Biochemist: The target is a YqgF/RNase H-like domain-containing protein from Katanobacteria.

Target sequence: MAHILSLDLGTSHIGVAVYTDGGGTFSLNELAFDDKFQLVDKITTLIEEYSISVVVVGDMGKHKLPRLFNFVLQRLQDKTSVTVSIIPEHLSTKQVEKNNGSHSQAAVEILTDYLGSV

Starting minibinder: NILIRVPPILLYHPEDEKGKKSKEVRTMTVEVIIPARSPEEVAEEIKEKLEGFIEDGMSMPKEQTIPLPDGSVVIARLKGKRVEVELRKKPQ

Predicted starting complex, target first:
């Protein structure tokens, strides 16, 4: 089965979760970053570490992507062979924020929604 | 809930290691996941997603055809910064 990395893009912290064969779905520590190049390096390291073939990202409202997300998509296209899927941001993401949930918990919800779609 | 996978074609200018954008145009395909609704509603969602990408600095070909699981196709056409969609139902 494919190993899947999900990302919940925030302004300064990125939520992260992974699905692996045998490990199921689990969250990782949020990624803090100083600039977009550092962020891409951290994501690429996770892709290599977990042998990721699919990256899933939540659509962050108004059905458009922020400039940071466009940069990440472009770099993943240029430097990796992963498939990128964009899943609509649902009320569950909004509920996590209302319940003071972490970005990585939101990334778990995104990954769970994606897994339900396959 | 049934979700459909839509693979639009997007165009972008890659950035080099110094953050400078190239004059080269590259093609990206992403999978956009949309809740299954009427084909008309799916066509509208595709329009909104494409316009969002364009607003955020990407582009698309002047025309692209996006197949739907039911055999219909959505034809998306770039008109300036806006996108027009036409739904063509499958032949009988």
């Amino acid at each position: 089965m494919a190993h899947i990395l999900s990302l919940d893009l925030g302004t300064s912290h990125i939520g992260v979760a992974v699905y692996t064969d045998g490990g199921g779905t689990f969250s990782l520590n949020e990624l803090a970053f100083d600039d977009k190049f550092q962020l891409v390096d951290k994501i690429t390291t996770l892709i290599e570490e977990y042998s990721i073939s699919v990256v899933v990202v939540g659509d962050m409202g108004k059905h458009k992507l922020p400039r940071l997300f466009n940069f990440v998509l472009q770099r993943l296209q240029d430097k990796t062979s992963v498939t990128v899927s964009i899943i609509p941001e649902h009320l569950s993401t909004k509920q996590v924020e209302k319940n003071n949930g972490s970005h990585s918990q939101a990334a778990v919800e995104i990954l769970t929604d994606y897994l339900g779609s396959v | 809930n049934i979700l459909i996978r839509v693979p639009p074609i997007l165009l972008y200018h890659p950035e080099d290691e110094k953050g400078k954008k190239s004059k080269e145009v590259r093609t990206m395909t992403v999978e956009v996941i949309i809740p299954a609704r009427s084909p008309e509603e799916v066509a509208e969602e595709i329009k909104e997603k494409l316009e969002g990408f364009i607003e955020d600095g990407m582009s698309m070909p002047k025309e692209q055809t996006i197949p739907l699981p039911d055999g219909s196709v959505v034809i998306a056409r770039l008109k300036g910064k806006r996108v027009e969609v036409e739904l063509r139902k499958k032949p009988q």

Structural biologist: All structures and binding outcomes here are predicted from modelled complexes, not measured.

Biochemist: Does changing the binder's isoleucine 4 to tryptophan, lysine 49 to asparagine and lysine 62 to glutamate improve binding, or is it a liability?

Structural biologist: It improves predicted binding and becomes the running best. Helix position 49 loses its salt bridge to target Asp59, while positions 4 and 62 make no lasting contact before or after. Binder His13 gains target Asn70 and Phe71 as binder Tyr12 loses contacts. No single swap can take the credit.

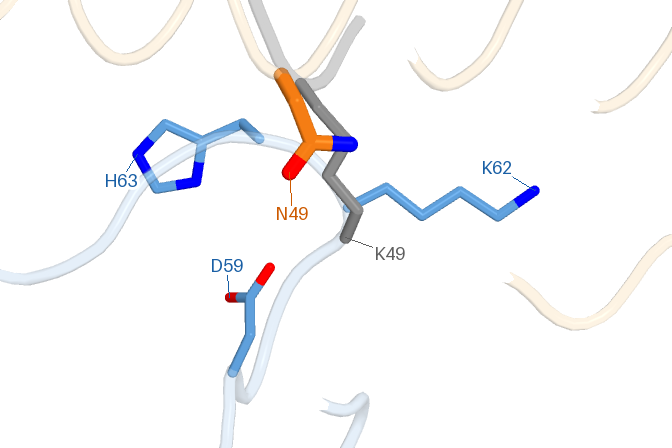
Lysine 49 to asparagine near target Asp59, Lys62 and His63, with the old side chain gray, the new orange and target residues blue. In every panel, a dashed line is a polar contact in that particular model; the discussion ignores those that don't recur across predictions.

Biochemist: What is the expected outcome of proline 35 to serine?

Structural biologist: Likely comparable, so the running best stays. The binder's proline, in its second strand, rests against target Pro88. Serine gives that up, suggesting the contact is dispensable.

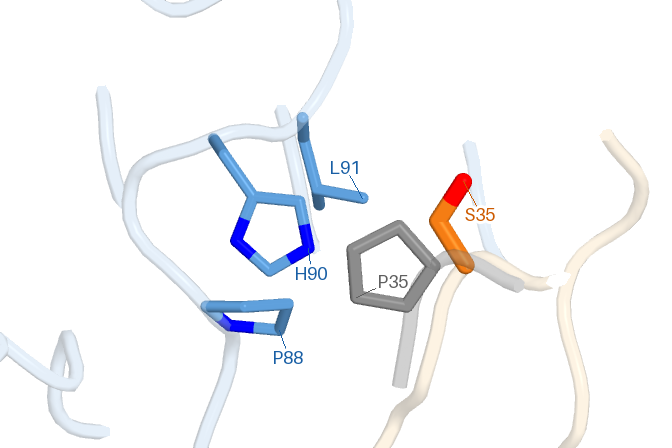
Proline 35 to serine near target Pro88, His90 and Leu91.

Biochemist: Would ordering arginine 5 to valine, histidine 13 to methionine and glycine 52 to asparagine give me a better binder?

Structural biologist: No, a far worse one by prediction, with no reliable docking. Binder Arg5 normally hydrogen-bonds to target Ser117, and His13 to the target's Phe71 backbone. Neither hydrophobic replacement can make those side-chain bonds, which may matter, though Gly52, skimming target His63, changes too.

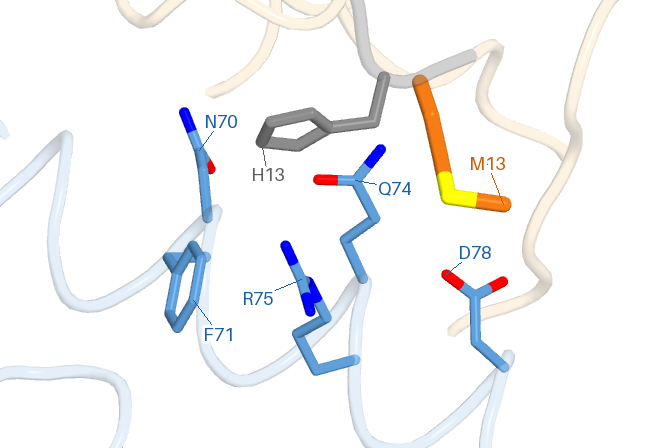
Histidine 13 to methionine near target Asn70, Phe71, Gln74, Arg75 and Asp78.

Biochemist: Does phenylalanine 53 to leucine compromise binding?

Structural biologist: Yes, severely, in the model. The ring reaches from the binder's helix to target Asn70 and Ile86, whereas leucine holds no stable contact. It is also hydrophobic, so the ring's size and flat shape probably matter.

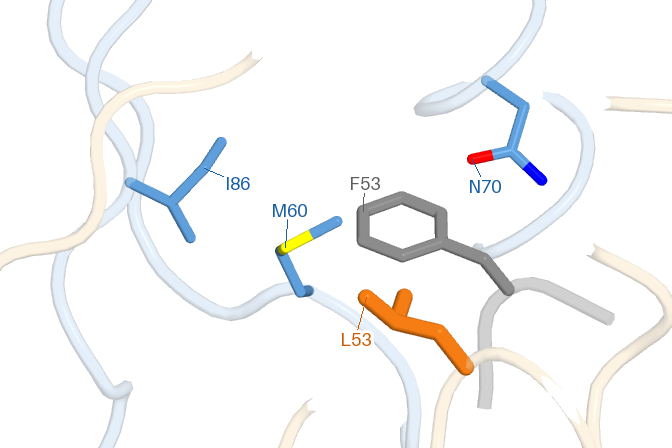
Phenylalanine 53 to leucine near target Met60, Asn70 and Ile86.

Biochemist: Are arginine 5 to methionine and aspartate 56 to arginine a help or a liability?

Structural biologist: A major predicted liability, leaving no convincing complex. Binder Asp56 forms a salt bridge with target Lys64, which arginine could repel, and methionine cannot replace binder Arg5's bond to target Ser117. Either could be responsible.

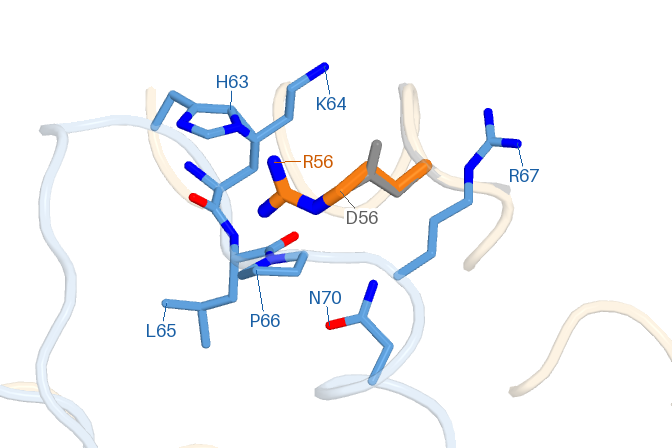
Aspartate 56 to arginine, laid onto the earlier pose, near target His63, Lys64, Leu65, Pro66, Arg67 and Asn70.

Biochemist: How should leucine 3 to isoleucine with arginine 26 to lysine compare?

Structural biologist: Probably level with the running best, which stays. Both strand swaps conserve the chemistry: binder Ile3 still touches target Ser117, and binder Lys26 keeps the salt bridge to target Asp78.

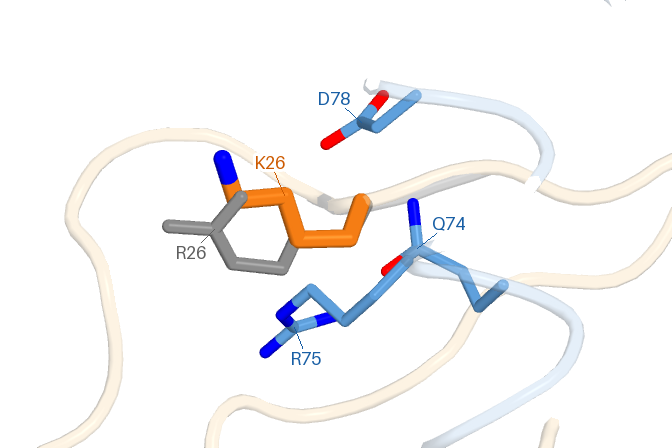
Arginine 26 to lysine near target Gln74, Arg75 and Asp78.

Biochemist: Would I get a better binder with leucine 3 to aspartate and valine 30 to isoleucine?

Structural biologist: No, it is predicted to be much worse. Binder Asp3 keeps target Ser117 and adds a backbone bond to target Val118, while binder Ile30 keeps target Ile86 but loses Val84. Charge at a formerly hydrophobic position, or extra bulk in the second strand, may be the problem.

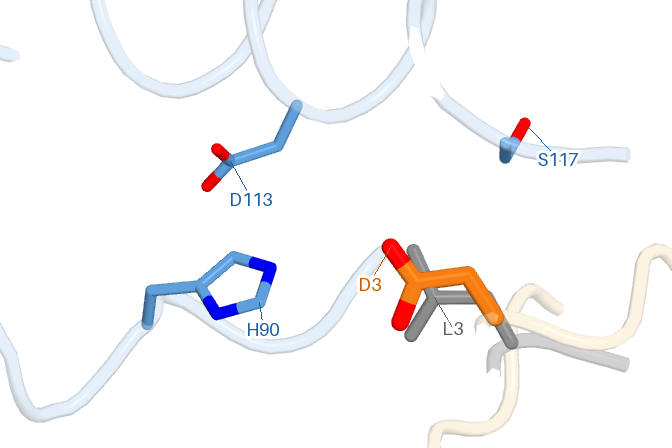
Leucine 3 to aspartate near target His90, Asp113 and Ser117.

Biochemist: Does lysine 18 to arginine weaken binding?

Structural biologist: No, it matches the running best in the prediction and isn't kept. The binder's loop lysine only grazes target Phe37, and arginine finds no lasting partner. The pose shifts, but this position seems peripheral.

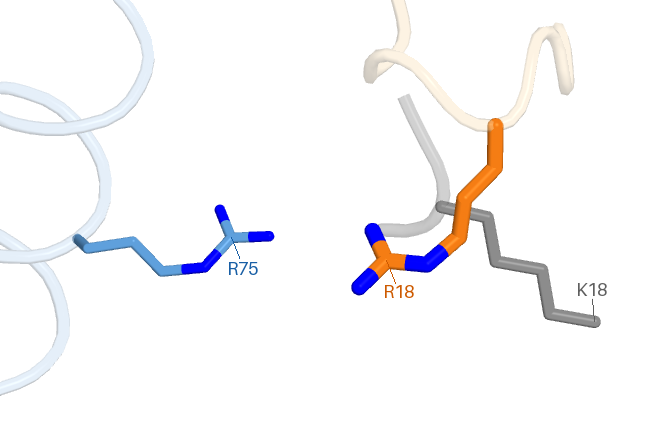
Lysine 18 to arginine near target Arg75, with the old binder laid onto the new pose.

Biochemist: Do aspartate 16 to asparagine, glutamate 17 to asparagine and glutamate 45 to valine help or hurt?

Structural biologist: They hurt predicted binding badly. Binder position 16 loses its backbone hydrogen bond to target Arg75, and 17 its faint contact there. Neutralizing this loop beside a positive residue could explain it, but helix position 45, without steady target contact in either form, might affect the fold.

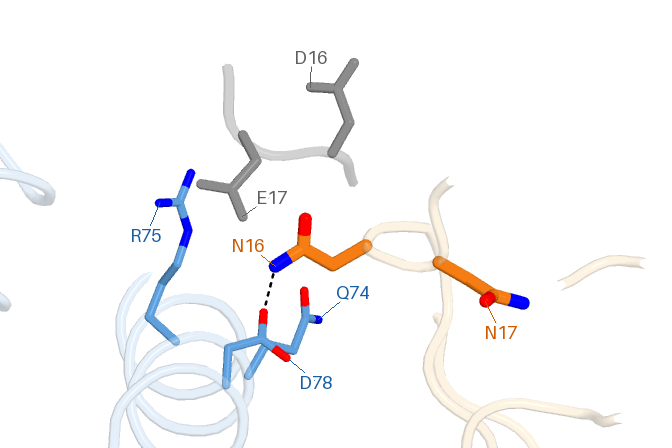
Aspartate 16 and glutamate 17, each to asparagine, near target Gln74, Arg75 and Asp78.

Biochemist: What do you expect from leucine 3 to isoleucine, glutamate 17 to aspartate and glutamate 55 to arginine?

Structural biologist: Likely much impaired. Binder Ile3, tolerated earlier, keeps target Ser117, and binder Asp17 gains a salt bridge to target Arg75. Binder position 55 loses its bridge to target Lys64, a possible cause that this mutant doesn't isolate.

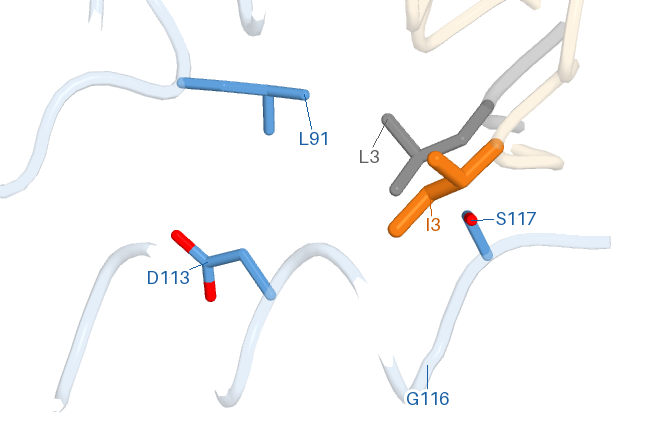
Leucine 3 to isoleucine near target Leu91, Asp113, Gly116 and Ser117.

Biochemist: Would ordering proline 8 to leucine get me a better binder?

Structural biologist: Yes, a better predicted binder, and the new running best. Neither residue holds a target contact, but binder Tyr12 regains target Gln74, Gln77 and its hydrogen bond to Asp78, while binder Arg5 and His13 lose some packing. Removing proline restores a backbone NH and may let the first strand settle differently.

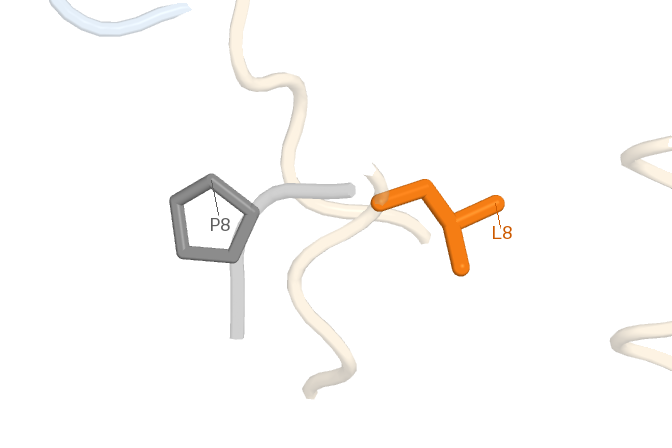
Proline 8 to leucine, with the old binder laid onto the new pose and no target residue close enough to draw.

Biochemist: Does isoleucine 33 to histidine compromise binding?

Structural biologist: Yes, the computed loss is large. Binder Ile33 lies against target Ile87 and Tyr114, its backbone bonded to target Ile86. Histidine keeps all that and adds a hydrogen bond to target Ser85, so lost contacts there don't explain it. A polar ring may suit this hydrophobic patch poorly.

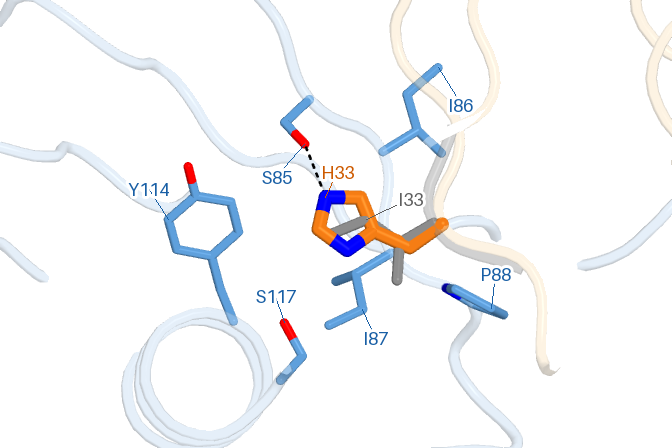
Isoleucine 33 to histidine near target Ser85, Ile86, Ile87, Pro88, Tyr114 and Ser117.

Biochemist: Is glutamate 31 to tyrosine an improvement or a liability?

Structural biologist: Neither; it's predicted to be neutral and isn't adopted. Tyrosine trades the hydrogen bond with target Ser85 for packing against target Thr83 and Ser85. The backbone bonds to target Val84 and Ile86 persist, and that strand pairing probably matters more.

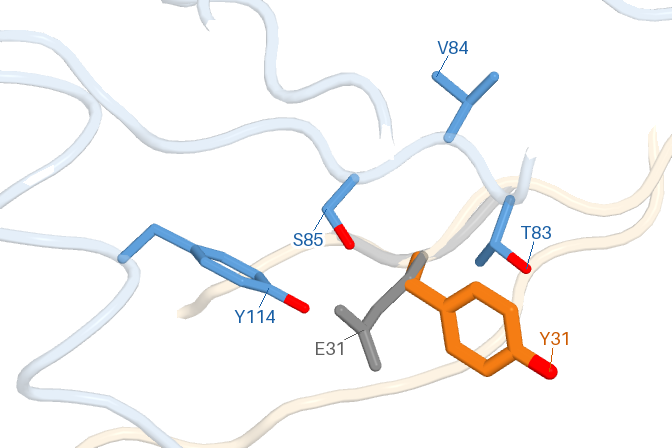
Glutamate 31 to tyrosine near target Thr83, Val84, Ser85 and Tyr114.

Biochemist: Give me the expected outcome of valine 30 to serine with glutamate 31 to aspartate.

Structural biologist: Likely far below the running best. The pose moves: binder Ser30 leaves target Ile86 to hydrogen-bond with target Gln77, and binder Asp31 loses the strand pairing. Both replacements favor strands less, which may undo this edge.

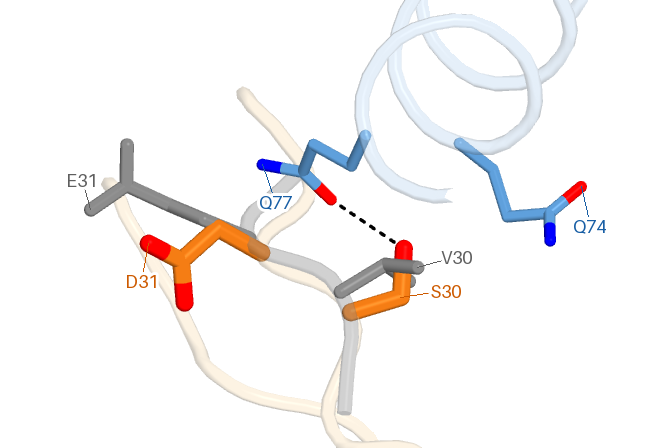
Valine 30 to serine and glutamate 31 to aspartate near target Gln74 and Gln77, with the old binder laid onto the new pose.

Biochemist: Would glutamate 17 to glutamine buy me a better binder?

Structural biologist: No, an equivalent one in the model, so the running best stands. The binder loop's salt bridge to target Arg75 fades to a light touch, suggesting this charge is optional.

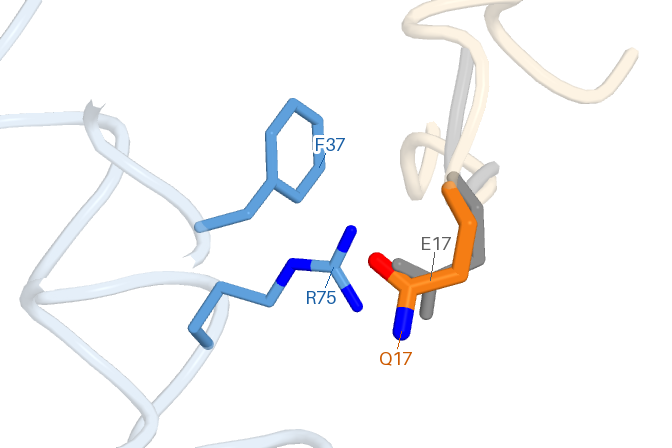
Glutamate 17 to glutamine near target Phe37 and Arg75.

Biochemist: Do tryptophan 4 to isoleucine and glutamate 62 to lysine set binding back?

Structural biologist: Yes, predicted binding drops. Binder Ile4 merely brushes target Val118, and position 62 still has no stable partner, so the contacts offer no explanation. Since this reverses two earlier swaps, at least one of binder Trp4 and Glu62 seems to help indirectly.

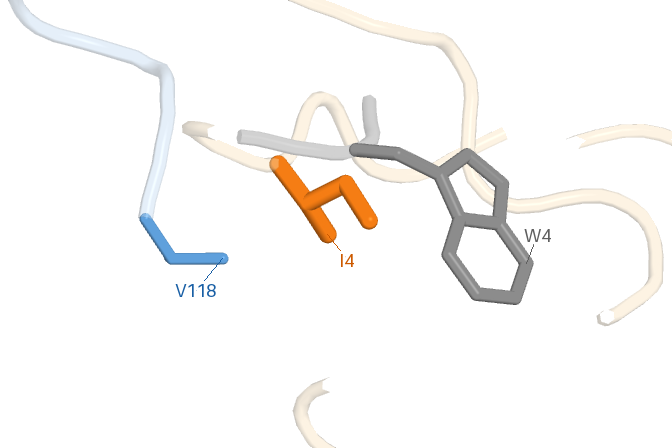
Tryptophan 4 to isoleucine near target Val118.

Biochemist: Do threonine 27 to serine and glutamate 55 to lysine improve binding or harm it?

Structural biologist: They improve it in the prediction, giving a new running best. Binder position 27 skims target Gln77 either way, and binder Phe53 gains target Lys62. Binder Glu55 has no salt bridge to lose in this background, which may be why lysine is tolerated where the Arg55 mutant suffers. The gain itself has no clear source.

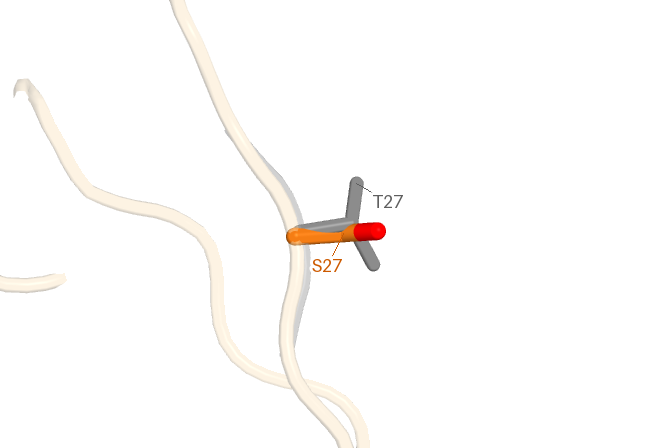
Threonine 27 to serine, with no target residue close enough to draw.

Biochemist: What is the outlook for arginine 26 to lysine, glutamate 31 to valine and isoleucine 33 to threonine?

Structural biologist: Likely greatly impaired. Binder Lys26 keeps target Asp78 and the strands stay paired, but binder Val31 loses target Ser85 and binder Thr33 loses target Tyr114. I suspect the smaller, more polar threonine, given histidine's result there, although valine may contribute.

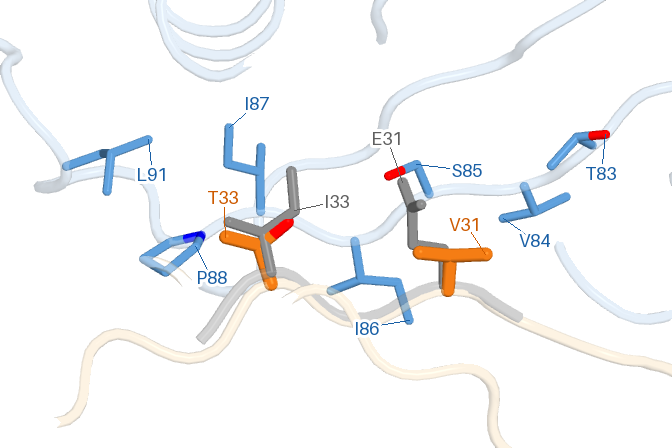
Isoleucine 33 to threonine and glutamate 31 to valine near target Thr83, Val84, Ser85, Ile86, Ile87, Pro88 and Leu91.

Biochemist: Which design is best overall?

Structural biologist: The one carrying Trp4, Leu8, Ser27, Asn49, Lys55 and Glu62, predicted to bind far better than the start, with a confidently modelled interface.

Final sequence: NILWRVPLILLYHPEDEKGKKSKEVRSMTVEVIIPARSPEEVAEEIKENLEGFIKDGMSMPEEQTIPLPDGSVVIARLKGKRVEVELRKKPQ

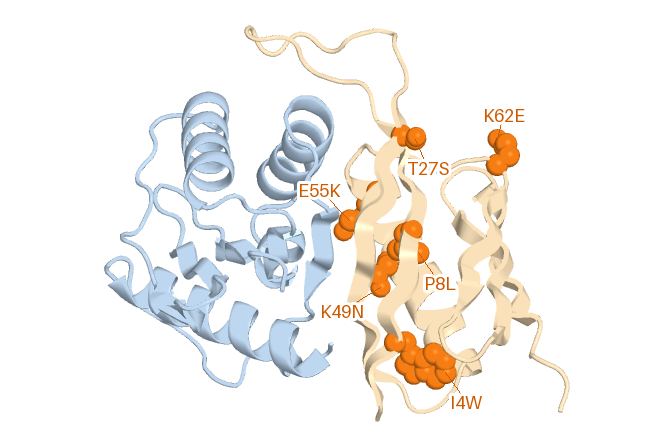
The final complex, with the target pale blue, the binder pale orange and side chains differing from the start as orange spheres.

Biochemist: So what does this target want?

Structural biologist: The predictions favor a binder strand paired with target Val84 and Ile86 through the backbone of positions 31 and 33. Position 31 accepts glutamate or tyrosine, flanked by hydrophobic Val30 and Ile33.

Along the target's helix, they favor aromatic binder Phe53 against Phe69 and Leu73, binder Met58 and Met28 near Gln74, and binder Tyr12 plus a positive residue at 26 facing Asp78. The retained designs also keep binder Asp16 by target Arg75, Asp56 by the start of that helix, and Arg5 with a hydrophobic residue at 3 by target Ser117, though that evidence comes from combined swaps.

The models argue against shrinking binder Phe53, putting polar residues at 33, or disrupting the strand pairing. The favorable swaps make little direct contact, so the predictions favor preserving these anchors and varying the positions around them.